# Nanobody substitutions against a phage gp6-like head-tail connector protein

The target was a phage gp6-like head-tail connector protein from Bacillota.

Target sequence: MLTIEEVKQYLHLDSDAEDDYLRILILLAGEMCENYTRLAMPDELPESYKQAMLVCIGYFFEQRDGTKNGVPSIFYTLLRPYRKAAF

Starting nanobody, numbered sequentially along the chain: EVQLVESGGGLVQAGESLRLSCAASGSISSFGVVGWYRQPPGKQREGVAAIAGGGPTGYAESVKGRFAISKANAKNTVYLQMNSLRPEDTAVYYCKVYTSSGDYWGQGTQVTVSS

Predicted structure:
């Protein structure tokens, strides 16, 4: 659903040098979205869901060491409408 | 400079488990993302699992529920627990660390799953 080309466009990358890294960041972002929403990733991503993934990927892409805390709060705000209620 | 050594590969029967280890010469608490990749025979290398410095994990759909990535900072080691192995999991498995000074690949360890 989210393509590596969309990620590259978001990050302003114009080569394949980071492709392996971007592919695993997509896996990370997907799992984080599913964990927060408590639902499997939809086949067709709403734009705000896609934006949440991109924000997450951009955060990890810039965080080249383990010193920074958690993803930006906008990640959760973008995903909240898709979150399954916990009863 | 980071050196990585993978271990734990081998030949197993379908349905069995293996645990891969990736031991680092530097402190893994300073790494950003650590990933496991695999290259099946005659195919392109693909991402399998990732763990971020803060603890979040991610998995390729083909391994979800069967594989688990973890790290032991005190041992400078990242693990990939592989359960319910299938013949299509046969590949050379590589760990990769990404740090502020660059990225580093392990040499790879062969996993072969027979039916």
């Amino acid at each position: 659903m989210l393509t590596i080309e969309e990620v590259k466009q978001y990050l302003h990358l114009d080569s394949d040098a980071e492709d392996d890294y971007l592919r695993i960041l997509i896996l990370l972002a997907g799992e984080m979205c599913e964990n927060y929403t408590r639902l499997a990733m939809p086949d067709e991503l709403p734009e705000s869901y896609k934006q949440a993934m991109l924000v997450c990927i951009g955060y990890f892409f810039e965080q080249r060491d383990g010193t920074k805390n958690g993803v930006p709060s906008i990640f959760y705000t973008l995903l909240r409408p898709y979150r399954k209620a916990a009863f | 400079e980071v050196q990585l050594v993978e271990s734990g590969g081998g030949l197993v029967q379908a349905g069995e488990s293996l645990r891969l280890s990736c031991a680092a010469s530097g402190s893994i608490s300073s790494f950003g993302v650590v990933g496991w990749y695999r290259q099946p025979p005659g195919k392109q290398r693909e991402g399998v699992a990732a763990i971020a410095g803060g603890g979040p994990t991610g998995y390729a759909e083909s391994v979800k529920g069967r594989f688990a990535i973890s790290k032991a900072n005190a041992k400078n080691t990242v693990y990939l627990q592989m359960n319910s192995l299938r013949p299509e999991d046969t590949a050379v498995y590589y760990c990769k660390v990404y740090t502020s000074s660059g990225d580093y690949w392990g040499q790879g360890t062969q996993v072969t799953v027979s039916s």

All structures and changes in binding described here came from computation, and none was measured.

## Leucine in place of Ala50

When leucine was put in place of the binder's Ala50, in CDR2, predicted affinity fell, and the starting design was kept. Like alanine, leucine rested on the target's Ile24 and Leu28. However, binder Ala52 lost target Leu28, and binder Arg45 lost its salt bridge to target Asp20. The extra bulk may have disturbed an already close fit.

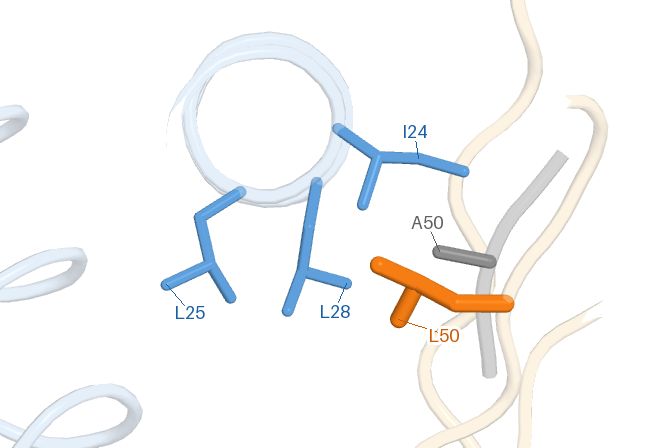
Leucine in place of Ala50 beside target Ile24, Leu25 and Leu28, with the old side chain gray, the new one orange and target residues blue. Each close-up shows one of several predicted models, with close polar atoms joined by dashes; a bond that most other predictions lack is treated as absent in the text.

## Arginine in place of Phe31, leucine in place of Thr57

This mutant was predicted to bind far less avidly than the starting design and was dropped. In CDR1, Phe31 had made a backbone hydrogen bond with the target's Gly66, while Thr57 in CDR2 had grazed target Leu28 and Glu31. No reliable binding pose emerged, so neither substitution could be singled out.

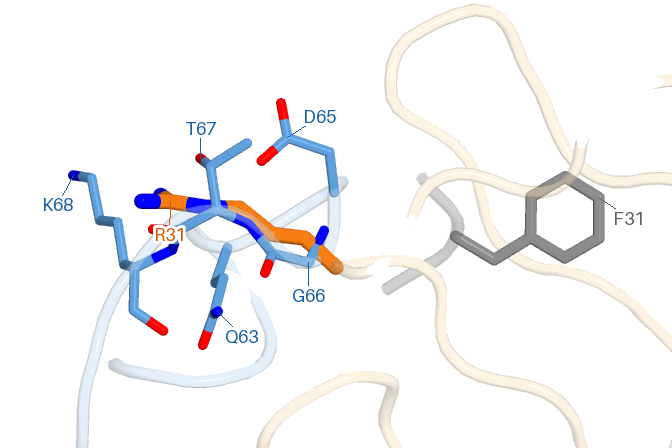
Arginine in place of Phe31, overlaid on the earlier pose near target Gln63 and Asp65 to Lys68.

## Serine in place of Phe31, aspartate in place of Gly35

Modelled engagement of the target waned sharply, leaving no dependable pose, and the pair was discarded. Serine removed the binder's aromatic ring near target Gly66. Gly35, in CDR1, had lain just against target Ile24, where aspartate may have forced a charge onto a hydrophobic surface.

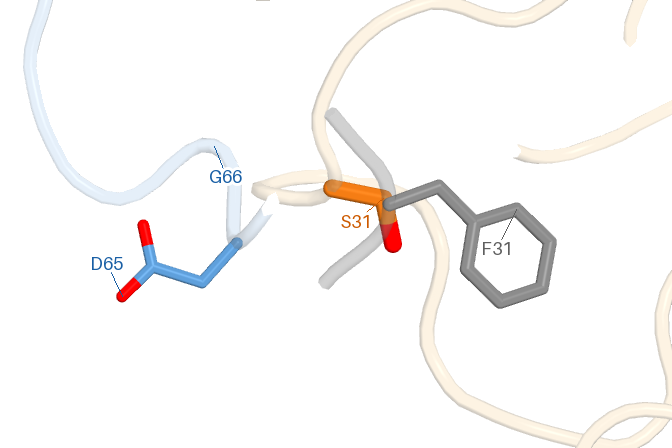
Serine in place of Phe31, with target Asp65 and Gly66.

## Proline in place of Val33, tyrosine in place of Gly35

The bottom line on this pair was much poorer predicted binding, and the starting design stayed. Val33 in CDR1 had nestled against the target's Tyr21 and Leu28. The mutant could not be placed with confidence. Proline might have distorted the binder's backbone, or tyrosine might have been too large beside target Ile24.

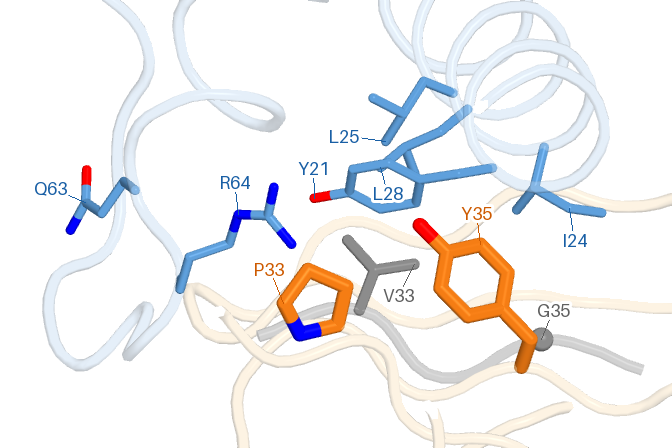
Proline in place of Val33 and tyrosine in place of Gly35, with target Tyr21, Ile24, Leu25 and Leu28.

## Isoleucine in place of Ser100

When isoleucine went into this CDR3 position, predicted affinity held about level, and the substitution was not adopted. Ser100 had shared a backbone hydrogen bond with the target's Arg64. Isoleucine instead leaned on target Arg64 and Asp65, while binder Gly32 picked up a backbone bond to that arginine. The exchange appeared roughly even.

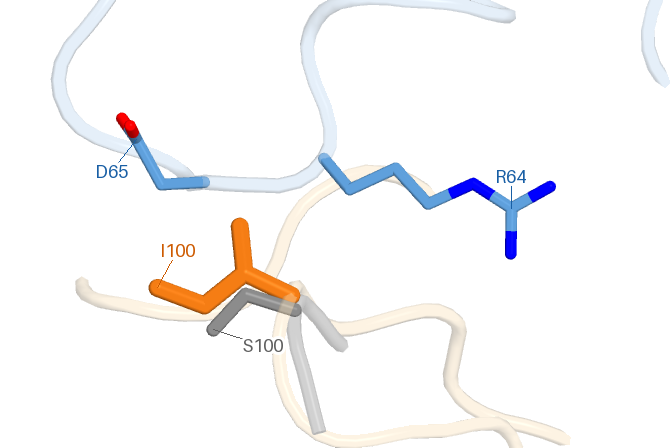
Isoleucine in place of Ser100, with target Arg64 and Asp65.

## Tyrosine in place of Phe31, asparagine in place of Gly32

This mutant was expected to bind more avidly than the starting design and became the best design so far. Tyr31 only brushed the target's Gly66, without the former backbone bond, and Asn32 stayed in light contact with target Arg64 to Gly66, as glycine had been.

The gains lay elsewhere: binder Ser100 hydrogen-bonded to target Asp65, and binder Lys96 replaced Arg45 in the salt bridge with target Asp20. The two CDR1 substitutions may have acted indirectly, by resettling the loops.

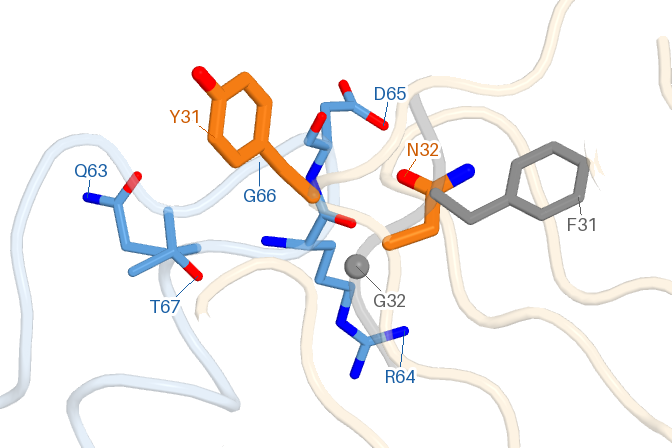
Tyrosine in place of Phe31 and asparagine in place of Gly32, beside target Gln63 to Thr67.

## Phenylalanine in place of Ala52

Predicted engagement dropped steeply with phenylalanine at this CDR2 position, so alanine stayed. Alanine had touched the target's Phe60, and the new ring reached target Leu28 as well. Yet binder Pro56 came away from target Met32, and binder Ser100 lost its hydrogen bond to target Asp65. The ring probably took more room than this hydrophobic patch offered.

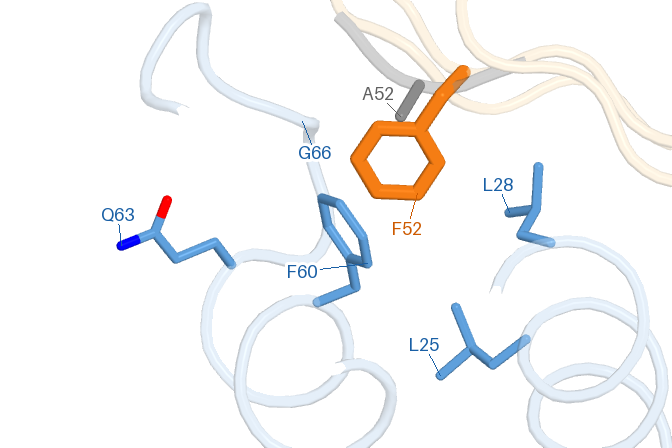
Phenylalanine in place of Ala52, with target Leu25, Leu28 and Phe60.

## Phenylalanine in place of Asn32, glycine in place of Asp103

The net result was poorer predicted binding, and neither substitution was kept. Asp103 in CDR3 had sat unfavorably near the target's Glu18 but had also formed a salt bridge with target Arg64. Glycine gave up both, and Phe32 only skimmed that arginine. The pose shifted, breaking the links from binder Lys64, Lys96 and Ser100 to target Glu31, Asp20 and Asp65, respectively. These polar losses plausibly outweighed any relief from repulsion.

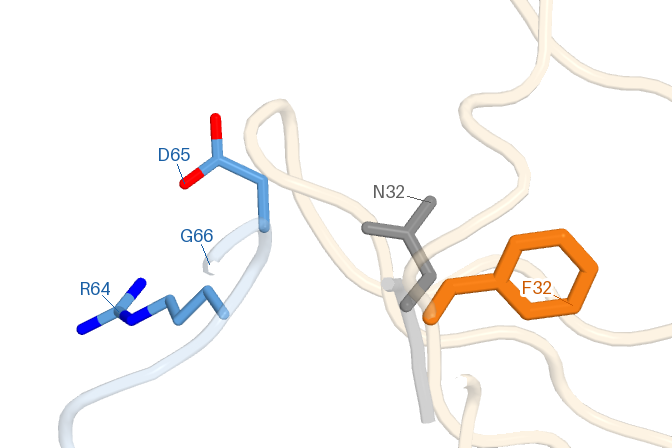
Phenylalanine in place of Asn32, with target Arg64, Asp65 and Gly66.

## Phenylalanine in place of Tyr31

When phenylalanine was restored at binder position 31, predicted affinity fell, so tyrosine remained. Both rings made only glancing contact with the target's Gly66. Binder Asn32 gained a hydrogen bond to the backbone of target Phe60, but binder Ser100 lost its bond to target Asp65. The comparison showed that the hydroxyl helped in the prediction, although no direct contact explained why.

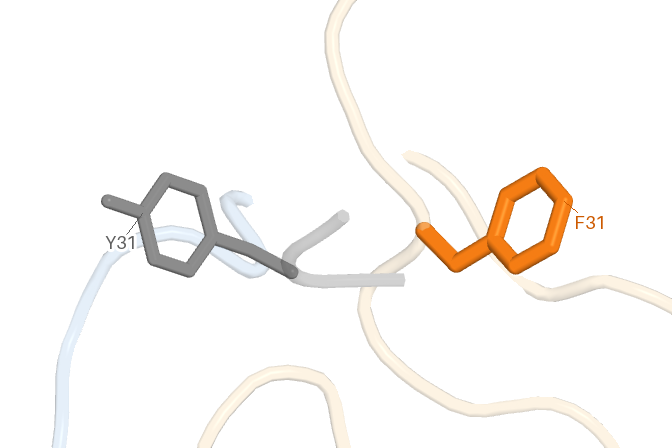
Phenylalanine in place of Tyr31, with the old binder overlaid on the new pose and no target residue near enough to draw.

## Asparagine in place of Pro56, leucine in place of Gly58

This CDR2 mutant was predicted to bind far less avidly than the best design so far and was set aside, with no trustworthy pose. Pro56 had rested on the target's Met32, and Gly58 had lain lightly against target Leu27, Leu28 and Glu31. Losing proline's rigid, nonpolar ring or crowding the target helix with leucine could each have been responsible.

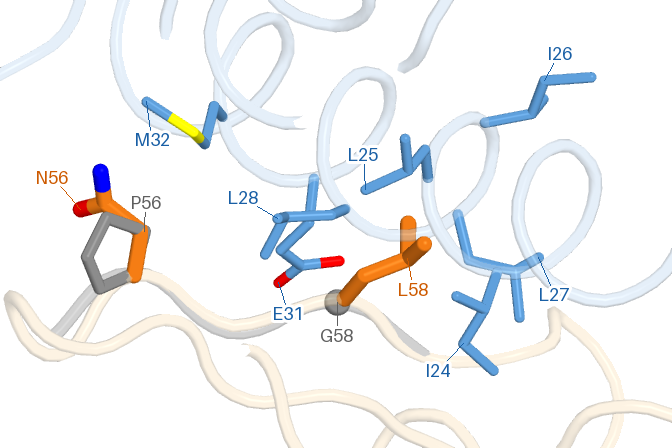
Asparagine in place of Pro56 and leucine in place of Gly58, overlaid on the earlier pose near target Leu27, Leu28, Glu31 and Met32.

## Proline in place of Ala50, aspartate in place of Gly58

Modelled engagement weakened greatly, no convincing complex formed, and the pair was rejected. The binder's Ala50 had sat against target Ile24, and proline may have disrupted the strand there. Aspartate would have brought a negative charge close to the target's Leu27, Leu28 and acidic Glu31.

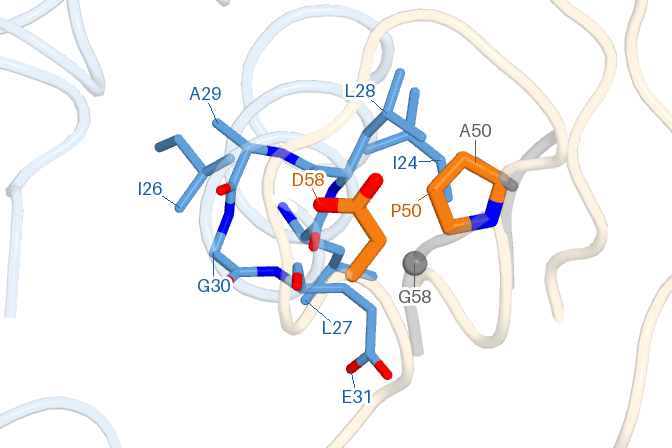
Proline in place of Ala50 and aspartate in place of Gly58, overlaid on the earlier pose near target Ile24, Leu27, Leu28 and Glu31.

## Aspartate in place of Gly35, glutamate in place of Ser100

The upshot was much poorer predicted binding, without a credible pose, and neither substitution went forward. The binder's Ser100 had been hydrogen-bonding to target Asp65, which glutamate would tend to repel. Aspartate again faced target Ile24, so either charge could have done the damage.

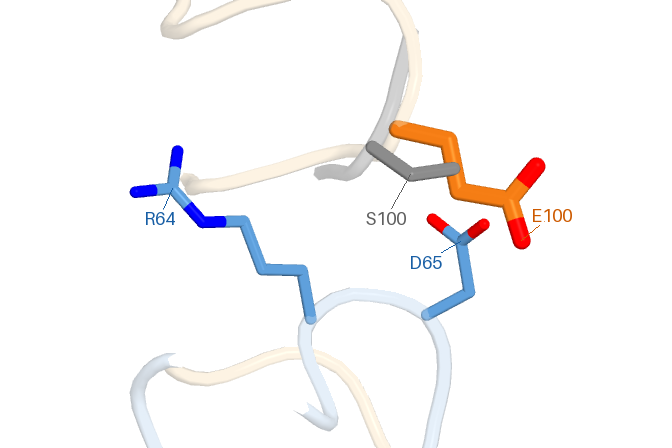
Glutamate in place of Ser100, overlaid on the earlier pose near target Arg64 and Asp65.

## Aspartate in place of Tyr98

When aspartate was put into this CDR3 position, predicted affinity rose, and the mutant became the best design so far. Tyrosine had lain against the target's Tyr21 and Ile24. Aspartate kept only the Tyr21 contact and sat near the like-charged target Glu18.

Around target Asp20, binder Arg45 took the salt bridge back from Lys96, and binder Trp105 made a new contact. Binder Asp103 lost its salt bridge to target Arg64. These mixed changes did not clearly explain the gain, though a smaller side chain may have let the framework settle closer.

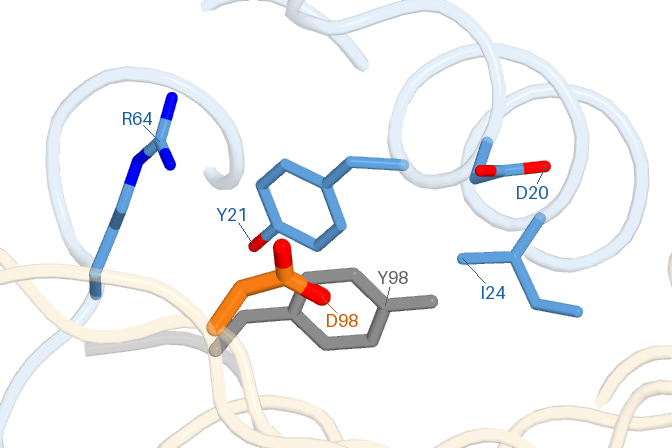
Aspartate in place of Tyr98, with target Asp20, Tyr21, Ile24 and Arg64.

## Threonine in place of Ser29, isoleucine in place of Val33

This CDR1 mutant was expected to bind less avidly than the best design so far and was not kept. Ser29 had grazed the target's Gly66 and Thr67, whereas threonine hydrogen-bonded to the backbone of target Asp65. Isoleucine retained valine's contacts with target Tyr21 and Phe60 but traded Leu25 for Leu28.

Binder Tyr31 reached target Lys68, and binder Asn32 gained bonds to target Arg64 and Asp65 while leaving Phe60 and Gln63. Binder Ser30 lost its backbone bond to target Gly66. The rearranged loop apparently fitted less well despite its new contacts.

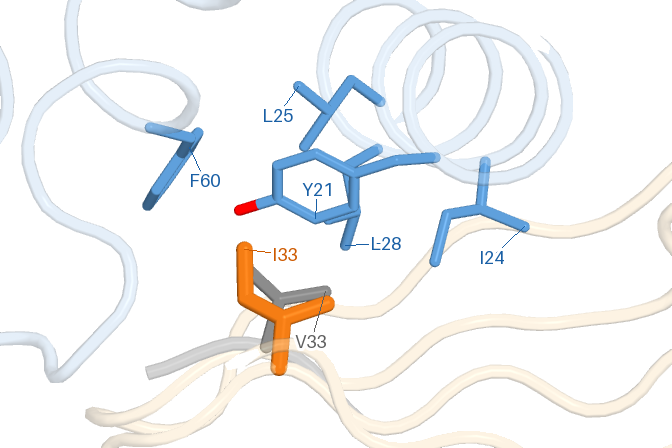
Isoleucine in place of Val33, with target Tyr21, Leu25, Leu28 and Phe60.

## Tyrosine in place of Ser30, isoleucine in place of Asn32

Computed engagement fell away sharply, the pose became uncertain, and the pair was dropped. The binder's Ser30 had made a backbone bond with target Gly66. By this stage, binder Asn32 lay against target Phe60 and Arg64 and hydrogen-bonded to the backbones of Gln63 and Arg64. Isoleucine lacks asparagine's hydrogen-bonding amide, a plausible cause, though the bulky tyrosine could also have contributed.

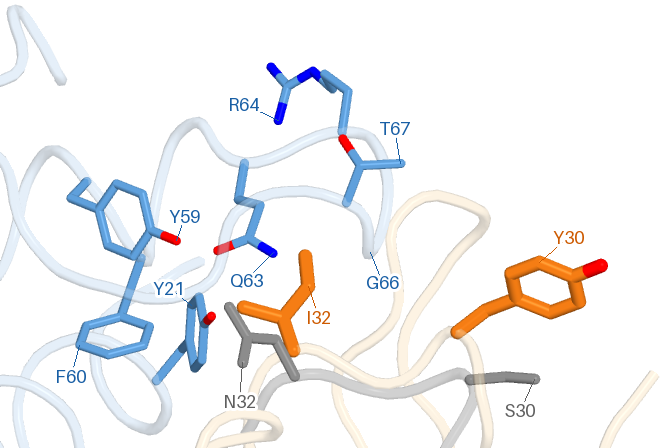
Tyrosine in place of Ser30 and isoleucine in place of Asn32, with target Phe60, Gln63, Arg64 and Gly66.

## Arginine in place of Ser30, asparagine in place of Tyr59

The bottom line here was improved predicted binding, making this the best design so far. Arg30 preserved serine's backbone bond with the target's Gly66. In CDR2, binder Tyr59 had only skirted target Leu27 and Glu31, whereas asparagine hydrogen-bonded to Glu31 through both backbone and side chain. Binder Ala60 also settled onto target Leu27. The new contacts clustered around position 59, but neither substitution was tested alone.

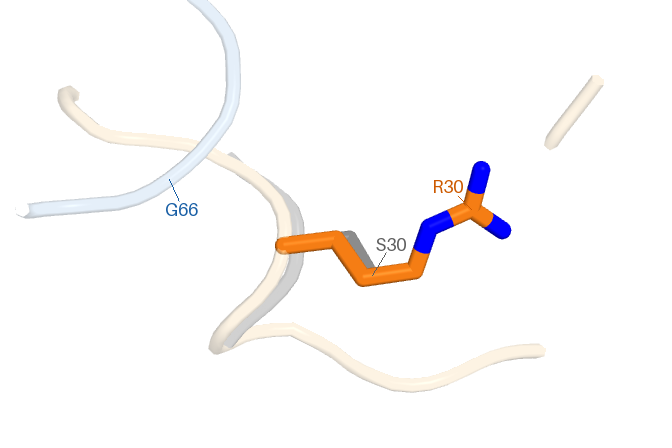
Arginine in place of Ser30, with target Gly66.

## Alanine in place of Pro56, tyrosine in place of Asn59

When these substitutions went into CDR2, predicted affinity fell steeply and no reliable pose remained, so both were discarded. They removed the proline that had rested on the target's Met32 and the asparagine that had bonded to target Glu31. Earlier designs had docked with tyrosine at binder position 59, which cast suspicion on the loss of proline without isolating it.

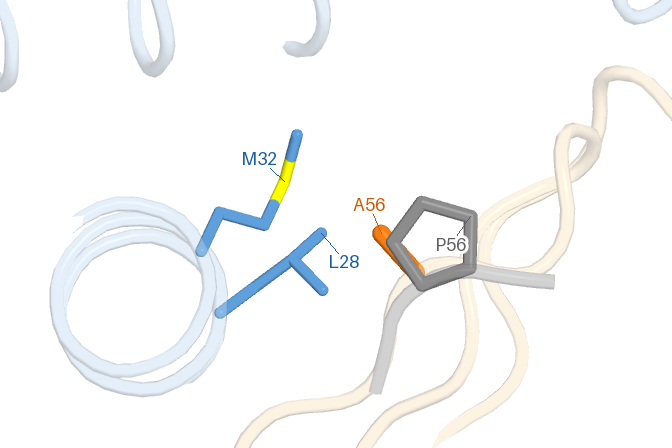
Alanine in place of Pro56, overlaid on the earlier pose near target Leu28 and Met32.

## Methionine in place of Ala52, glutamate in place of Asp98

This mutant was predicted to bind far less avidly than the best design so far and was rejected, with no well-defined pose. The binder's Ala52 had fitted against target Leu28 and Phe60, where methionine may have been too bulky, as phenylalanine had seemed to be. Glutamate lengthened an acidic side chain that already touched target Tyr21 and lay near target Glu18.

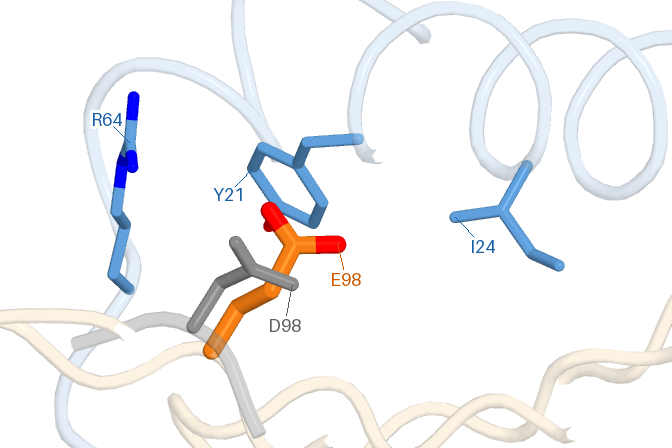
Glutamate in place of Asp98, overlaid on the earlier pose near target Tyr21, Ile24 and Arg64.

## The resulting design

The best design overall carried Arg30, Tyr31, Asn32, Asn59 and Asp98. It was predicted to bind far better than the starting nanobody, with a confidently modelled interface.

Final sequence: EVQLVESGGGLVQAGESLRLSCAASGSISRYNVVGWYRQPPGKQREGVAAIAGGGPTGNAESVKGRFAISKANAKNTVYLQMNSLRPEDTAVYYCKVDTSSGDYWGQGTQVTVSS

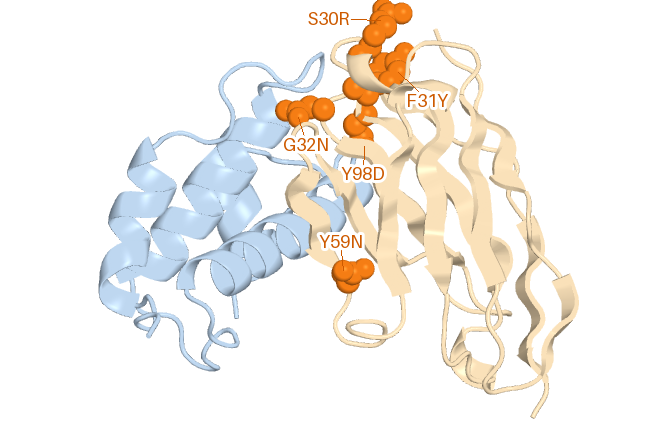
The whole final complex, with the target pale blue, the binder pale orange and side chains that differ from the start as orange spheres.

## What the target wanted from a binder

The predictions favored compact, nonpolar side chains against the target's hydrophobic helical surface. Binder Val33 met target Tyr21, Leu25 and Phe60, Ala50 met Ile24, Ala52 met Leu28 and Phe60, Pro56 met Met32, and Ala60 met Leu27.

Around that core, they favored polar partners. On the target's Gln63 to Gly66 loop, these were the binder's Arg30 backbone and the small hydrogen-bonding residues Asn32 and Ser100, with tyrosine preferred to phenylalanine at binder position 31. Binder Asn59 and Lys64 paired with target Glu31 and Glu34, respectively, while binder Tyr37, Arg45 and Trp105 gathered around target Asp20. Aspartate was preferred to tyrosine at binder position 98, despite a nearby like charge.

The clearest thing to avoid was added bulk at binder positions 50 and 52. Every mutant that replaced the binder's Gly35, Pro56 or Gly58, or put a hydrophobic residue in place of Asn32, also fared worse in the predictions, although each of those substitutions came paired with another.